# Designing a minibinder against an HTH hxlR-type protein

The target is an HTH hxlR-type domain-containing protein from the Terrabacteria group.

Target sequence: MVEFLCGLDAAVAVVGGKWKPLILWALSVEPRRTGELRRELSGVSEKVLTQQLRELERDGVVHREIHQQVPPKVVYRLTRKGAALDRALRPLGEWGEEHMDAIREVRA

Starting binder: MVLTAESVRELVKKGDFEEFQKEVPEYSEEELKELLELFLEVKGIIGAKGFSDDVYDAYEIAVHEIEDRIEELERR

A model of the two together, with the target as the first chain:
Amino acid sequence: MVEFLCGLDAAVAVVGGKWKPLILWALSVEPRRTGELRRELSGVSEKVLTQQLRELERDGVVHREIHQQVPPKVVYRLTRKGAALDRALRPLGEWGEEHMDAIREVRA
Amino acid sequence: MVLTAESVRELVKKGDFEEFQKEVPEYSEEELKELLELFLEVKGIIGAKGFSDDVYDAYEIAVHEIEDRIEELERR
């Protein structure tokens, strides 16, 4: 059984970590195939990307479309919930832009 | 297990996922985990070598089917 202290706790459970917010950002631009995501998200391992997408799908944030053709094509897109989550992340990204040099300096 | 990188490539190349789906239930959870590691490794090689997204997507589907089955078995 999963319990959350508050809405922030639930949001972090869904989007926490490095890659999930970046996946949402990439998909906010346009729907993408997994290979396109991998190329845009430099440094993500295949195992991590696969798992992140599966978790986002389970949470109802992304939708996986299989286009029936030969060979089949797989495309990911944001759901309505995912688009709302992406919009909620924008101010967080702005905070990051403002402070990332200082953060980089401290972590060097 | 009959599955090798060669046999997997042939299955994916032909696009015969219906046959693959029929075989997935016959594997044990341990065999499926081994298969998952193999498919993820091959998928990573495919991505690194710049093969088409069509080939990459075929492995994406196969990996997803394996993961679904593992989760099904673990929930029992």

All structures and binding changes here are computed predictions, not laboratory observations.

## The binder's fourth helix and its neighbours

Q: In the starting binder, Lys43 and Glu67 form salt bridges with target Glu46 and Arg54 respectively, while Ile61 rests against target Pro72 and Val74. Do Lys43Thr, Ile61Arg and Glu67Gln together bring stronger binding?

A: No, predicted binding weakens, and the starting design remains the current lead. No reliable bound structure emerges, and no single edit can be blamed.

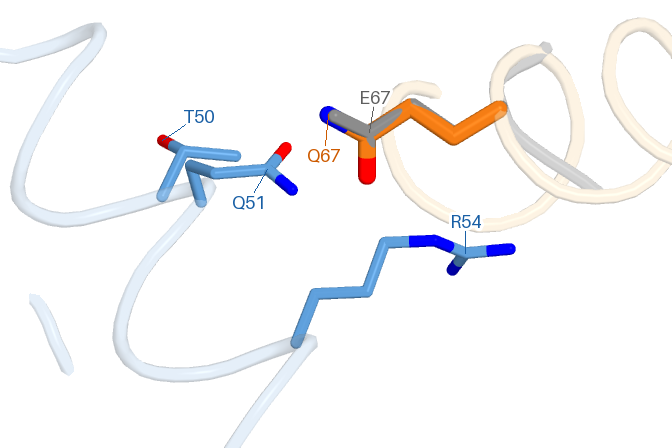
Glu67Gln overlaid on the earlier pose, with the old side chain gray, the new one orange, and target Thr50, Gln51 and Arg54 blue. The close-ups each come from a single predicted structure, whose polar contacts are dashed; the description keeps to bonds found in a majority of the models.

Q: Binder His64 hydrogen-bonds to target Arg54 and leans on target Arg64. Is His64Glu likely to make the binder stickier?

A: No, it is predicted to be less sticky, and its placement is uncertain. A negative charge near two arginines apparently cannot replace the histidine ring's fit.

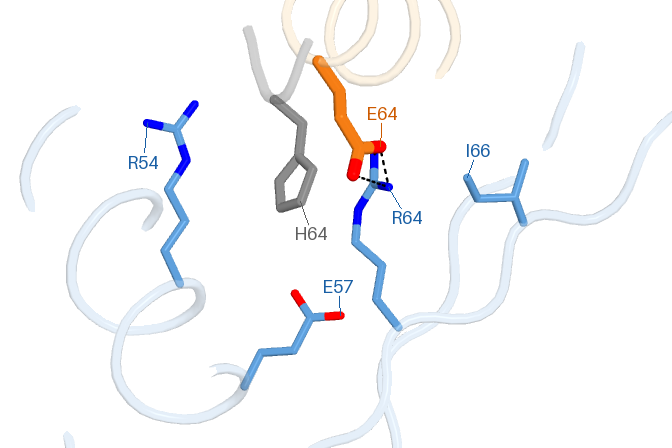
His64Glu beside target Arg54, Glu57 and Arg64.

Q: Binder Asp57 pairs with target Arg33, touches target Val74 and hydrogen-bonds to its backbone. Would dropping Asp57Leu mean missing a better binder?

A: No, modelled binding declines, with no dependable pose. Leucine can form neither polar link, which probably explains the loss.

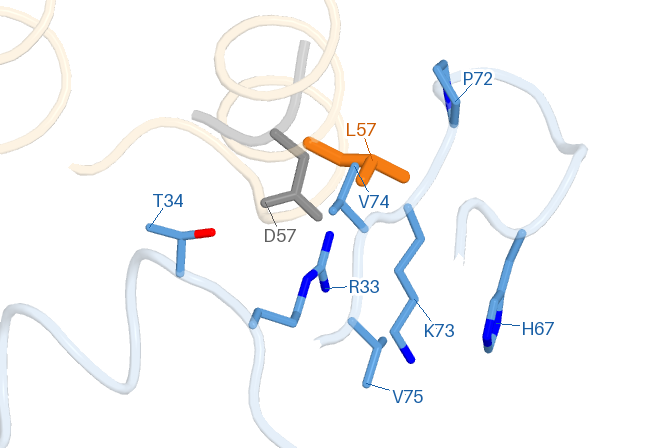
Asp57Leu overlaid on the earlier pose, near target Arg33 and Val74.

Q: Binder Asp53 touches target Arg33 and pairs with target Arg39, but lies near the target's like-charged Glu36. Could Asp53Trp boost affinity?

A: No, expected affinity falls, and the new contacts are unclear. Losing the salt bridge and adding bulk may outweigh any relief from repulsion.

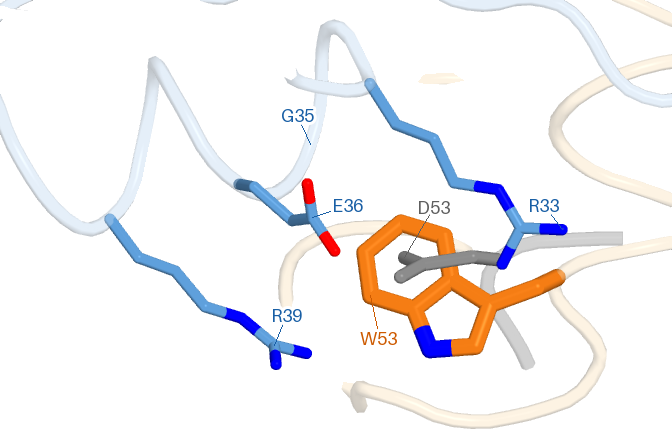
Asp53Trp beside target Arg33, Glu36 and Arg39.

Q: Binder Asp54 forms a salt bridge with target Arg33 and sits against target Pro71. Does Asp54Ile make the binder stickier?

A: No, the model finds it less sticky and cannot place it reliably. The charge pairing seems more useful than a greasy side chain beside the proline.

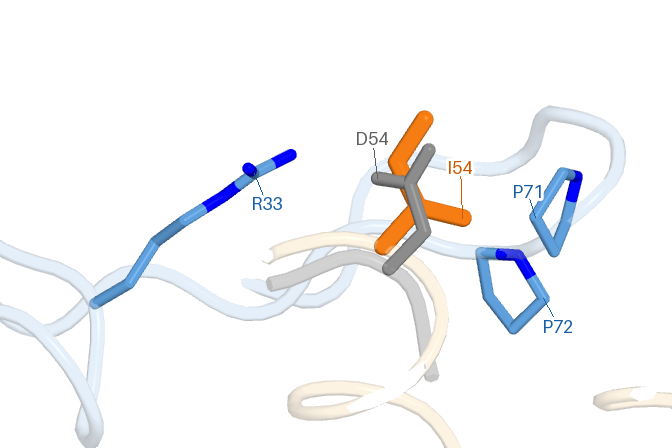
Asp54Ile beside target Arg33, Pro71 and Pro72.

Q: Binder Asp57 holds target Arg33 and the Val74 backbone. Does Asp57His give stronger binding than the current lead?

A: No, computed binding weakens, without a trustworthy pose. Histidine is polar but, like leucine, lacks the negative charge, suggesting that this site prefers a compact carboxylate.

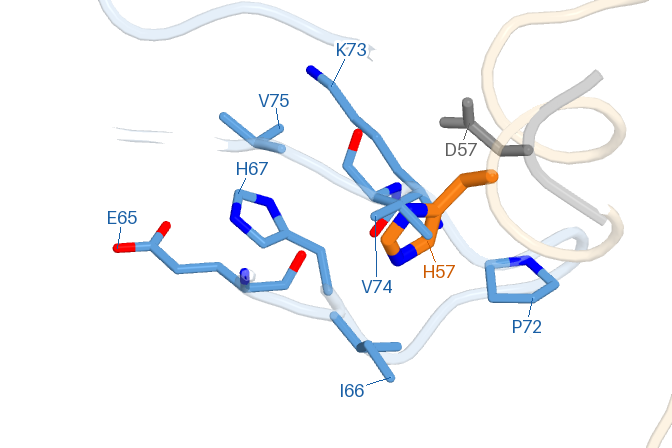
Asp57His overlaid on the earlier pose, near target Pro72, Lys73 and Val74.

## The binder's third helix and its neighbours

Q: Binder Leu40 lies against target Lys47 and Thr50, and binder Glu71 pairs with target Arg54 and Arg58. Are Leu40Asp and Glu71Tyr likely to make the binder stickier?

A: No, predicted binding is about unchanged, and neither edit is kept. Asp40 only grazes target Lys47, and Tyr71 just brushes the two arginines. Binder Lys43 loses target Glu46, while binder His64 gains a hydrogen bond to target Glu57, perhaps offsetting some of the losses.

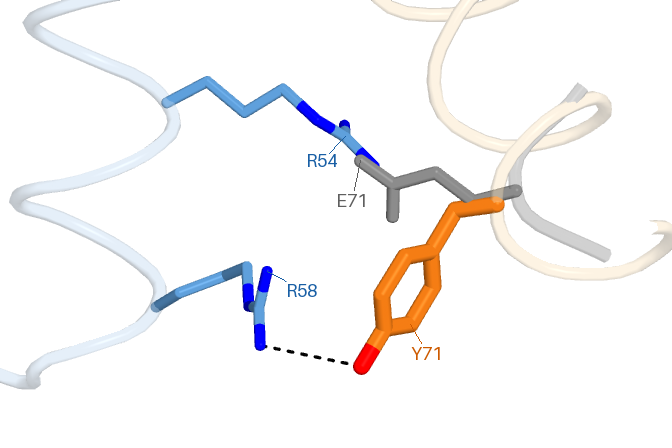
Glu71Tyr beside target Arg54 and Arg58.

Q: Binder Lys43, Asp53 and Asp54 form salt bridges with target Glu46, Arg39 and Arg33 respectively. Would skipping a design with Lys43Asn, Asp53Gln and Asp54Trp mean missing a better binder?

A: No, expected binding declines, and the pose is uncertain. The edits cannot be separated, though replacing either aspartate alone also hurts.

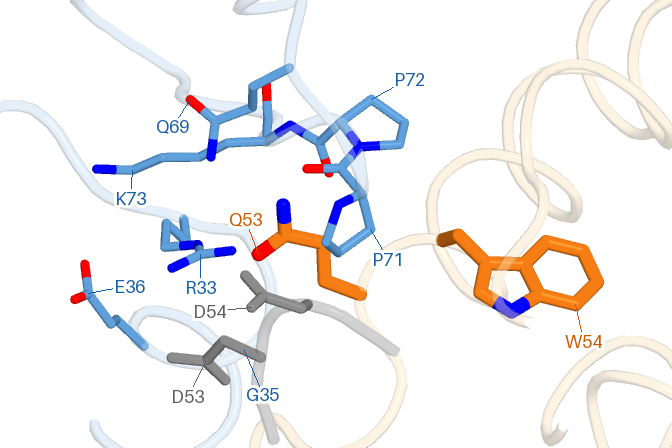
Asp53Gln and Asp54Trp overlaid on the earlier pose, near target Arg33, Glu36 and Pro71.

Q: Binder Lys43 pairs with target Glu46, while binder Arg75 has no lasting target contact. Could Lys43Gln with Arg75Ala boost affinity?

A: Yes, predicted affinity rises, and this design becomes the current lead. Gln43 still touches target Glu46, without the salt bridge, and Ala75 makes no steady contact. Some contacts with target Thr34 and Thr50 disappear, so the contacts do not explain the gain, and neither edit can take sole credit.

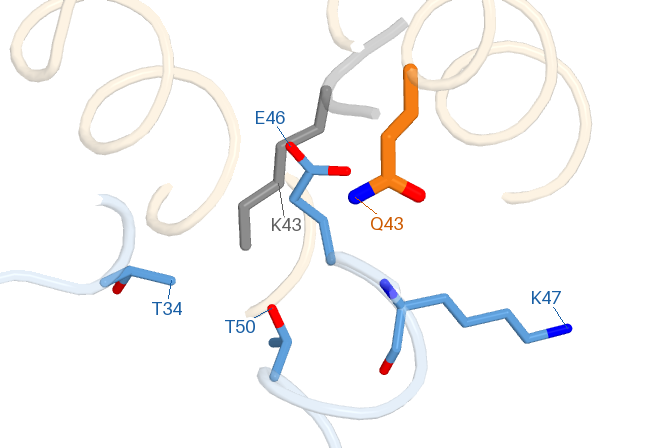
Lys43Gln beside target Glu46, Lys47 and Thr50.

Q: Binder Leu40 now rests only on target Lys47. Does Leu40Phe make the binder stickier?

A: Yes, it is modelled as far stickier, and the edit is kept. Phe40 spreads across target Glu46, Lys47 and Thr50. Binder Glu37 gains a salt bridge to target Lys47, and binder His64 gains packing against target Arg54 and a hydrogen bond to target Tyr76. The broad ring probably covers the carbon-rich parts of its polar neighbours better than leucine does.

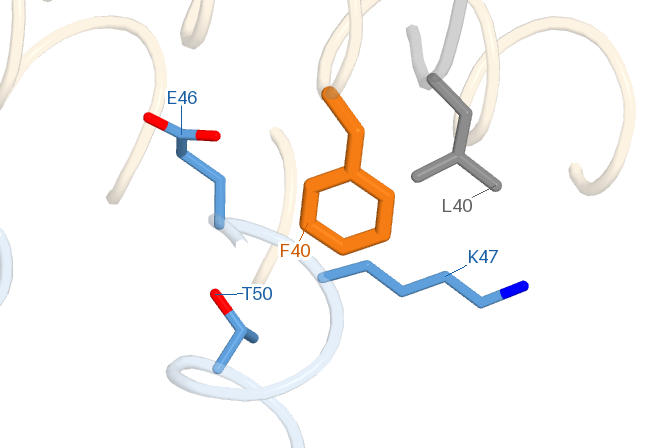
Leu40Phe beside target Glu46, Lys47 and Thr50.

## Facing the target's arginines and strands

Q: Binder Glu67, on the fourth helix, now touches target Arg54 without a salt bridge. Does Glu67Ile bring stronger binding than the current lead?

A: Yes, stronger binding is predicted, and the edit carries forward. Ile67 lies against the same arginine. With no charge pair to lose, a hydrophobic side chain may suit this packing role better.

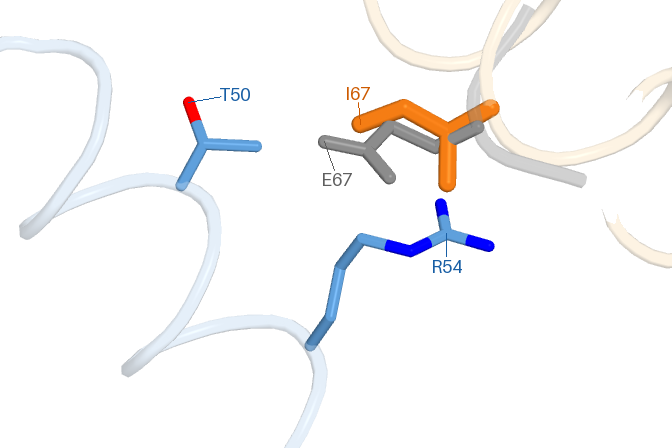
Glu67Ile beside target Thr50 and Arg54.

Q: Binder Gln43 hydrogen-bonds to target Arg38 and touches target Glu46. Binder Glu60 meets the target through a salt bridge to Arg64, a hydrogen bond to Tyr76 and packing against Thr34 and Val74. Are Gln43Asp and Glu60Met likely to make the binder stickier?

A: No, it is expected to be less sticky. Asp43 puts a negative charge beside target Glu46, while Met60 touches target Thr34 and Thr50 but loses both polar links. Either edit could be responsible.

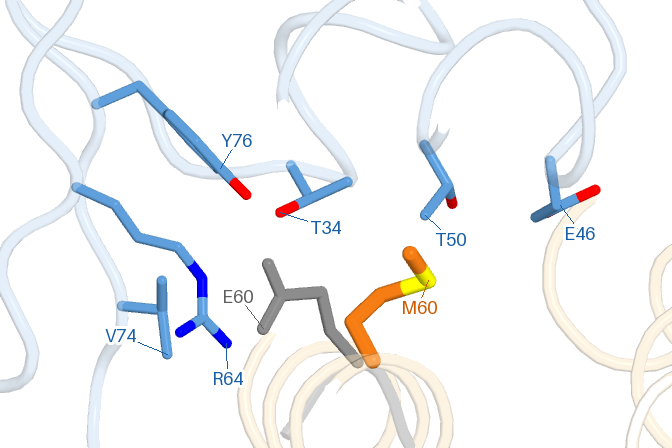
Glu60Met among target Thr34, Thr50, Arg64 and Tyr76.

Q: Binder Asp54 and Asp57 both pair with target Arg33, and Asp57 also bonds to the target's Val74 backbone. Would leaving out Asp54Tyr with Asp57Ile mean missing a better binder?

A: No, computed binding declines sharply, and no credible pose emerges. Removing both acidic partners of that arginine is a plausible cause, consistent with the single edits at these positions.

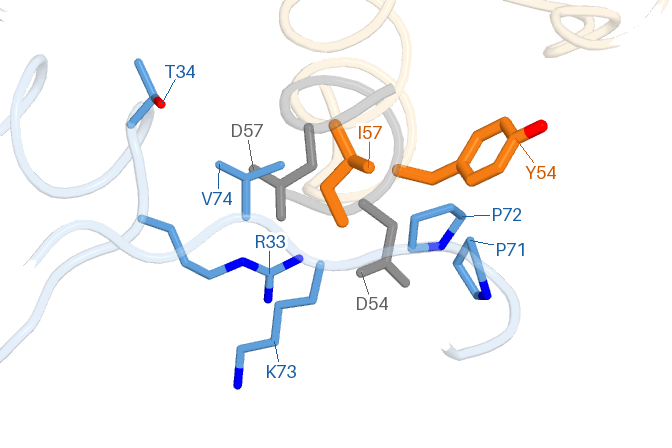
Asp54Tyr and Asp57Ile overlaid on the earlier pose, near target Arg33, Pro71 and Val74.

Q: Binder Phe40 covers target Glu46, Lys47 and Thr50. Binder Glu60 pairs with target Arg64, and binder His64 hydrogen-bonds to target Arg54 and Tyr76. Could Phe40Ser, Glu60Asp and His64Asn boost affinity?

A: No, modelled affinity falls. Ser40 scarcely reaches target Lys47, which loses its salt bridge to binder Glu37. Asp60 keeps its charge pairing, but Asn64 lacks the bond to target Tyr76. Losing the two rings may be the main cost, though this design cannot isolate it.

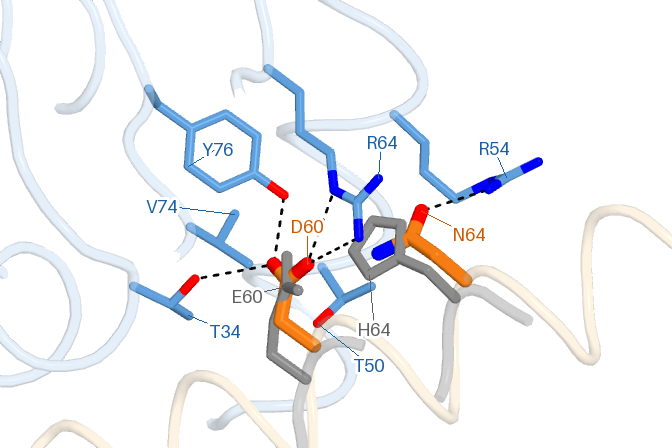
Glu60Asp and His64Asn among target Thr34, Arg54, Arg64 and Tyr76.

Q: Binder Glu60 bonds to target Arg64 and Tyr76, while binder loop residues Asp16 and Arg76 make no steady target contact. Do Asp16Asn, Glu60Asn and Arg76Gln make the binder stickier?

A: Yes, it is predicted to be stickier, and all three join the current lead. Asn60 hydrogen-bonds to target Thr34, Arg64 and Tyr76, while Asn16 and Gln76 remain without steady partners. Binder Ala48 and Ile61 gain contacts with target Arg38 and Ile66 respectively. An amide both donates and accepts hydrogen bonds, which may suit this site, but the loop edits could also contribute.

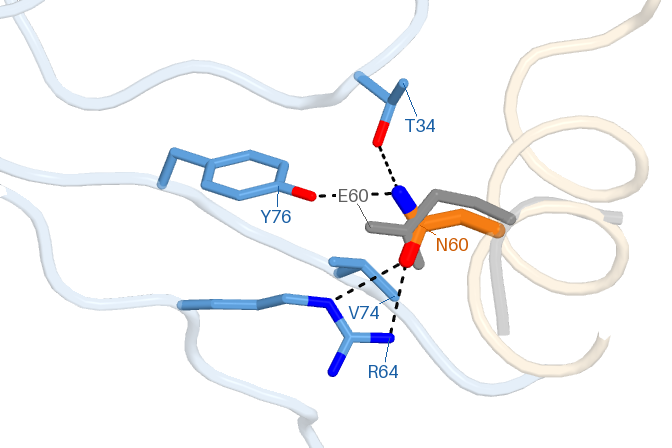
Glu60Asn among target Thr34, Arg64, Val74 and Tyr76.

Q: Binder Asn60 makes those hydrogen bonds and touches target Val74. Does Asn60Leu bring stronger binding than the current lead?

A: No, predicted binding weakens greatly. Leu60 rests against target Thr34 and Glu46, and binder Ala48 and Tyr56 lose their packing against target Arg38. Leucine is close to asparagine in size, so the missing hydrogen bonds are the likely cause.

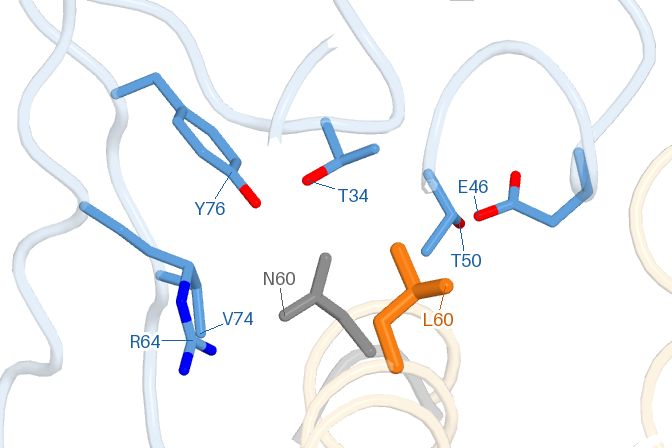
Asn60Leu among target Thr34, Glu46, Arg64 and Tyr76.

Q: Binder His64 hydrogen-bonds to target Arg54 and Tyr76 and nestles against target Arg54 and Arg64. Is His64Asn likely to make the binder stickier?

A: No, it is computed to be less sticky. Asn64 keeps the bond to target Arg54 and the contact with target Arg64, but loses the rest. The smaller amide probably cannot span the site as the ring does.

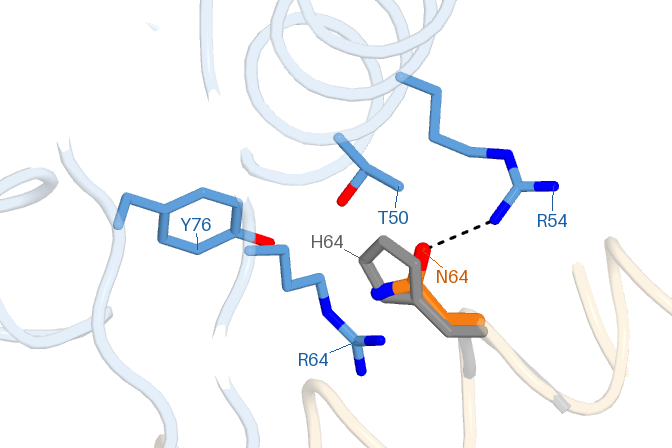
His64Asn among target Arg54, Arg64 and Tyr76.

## The whole interface

The best design carries Asp16Asn, Leu40Phe, Lys43Gln, Glu60Asn, Glu67Ile, Arg75Ala and Arg76Gln. It is predicted to bind far better than the start, with a confidently modelled interface.

Final binder: MVLTAESVRELVKKGNFEEFQKEVPEYSEEELKELLELFFEVQGIIGAKGFSDDVYDAYNIAVHEIIDRIEELEAQ

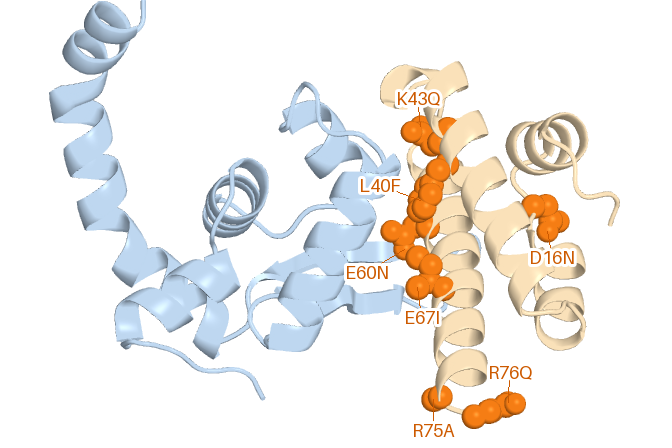
The final complex, with the target pale blue, the binder pale orange and the changed side chains as orange spheres.

The predictions favor a binder that meets this arginine-rich surface with well-placed polar groups. On the fourth helix, that means Asp53 facing target Arg39, Asp54 and Asp57 facing target Arg33, a hydrogen-bonding side chain such as Asn60 among target Thr34, Arg64 and Tyr76, and His64 linking target Arg54 and Tyr76. Binder Tyr56 also sits in the interface, but no edit tests it.

Hydrophobic side chains are favored where the job is packing: an aromatic ring at binder position 40, and isoleucine at 67. Neutral glutamine is acceptable at 43, whereas an acid there risks repelling target Glu46. The predictions argue against hydrophobic replacements at binder positions 53, 54, 57 and 60, and against trading His64 for glutamate or asparagine.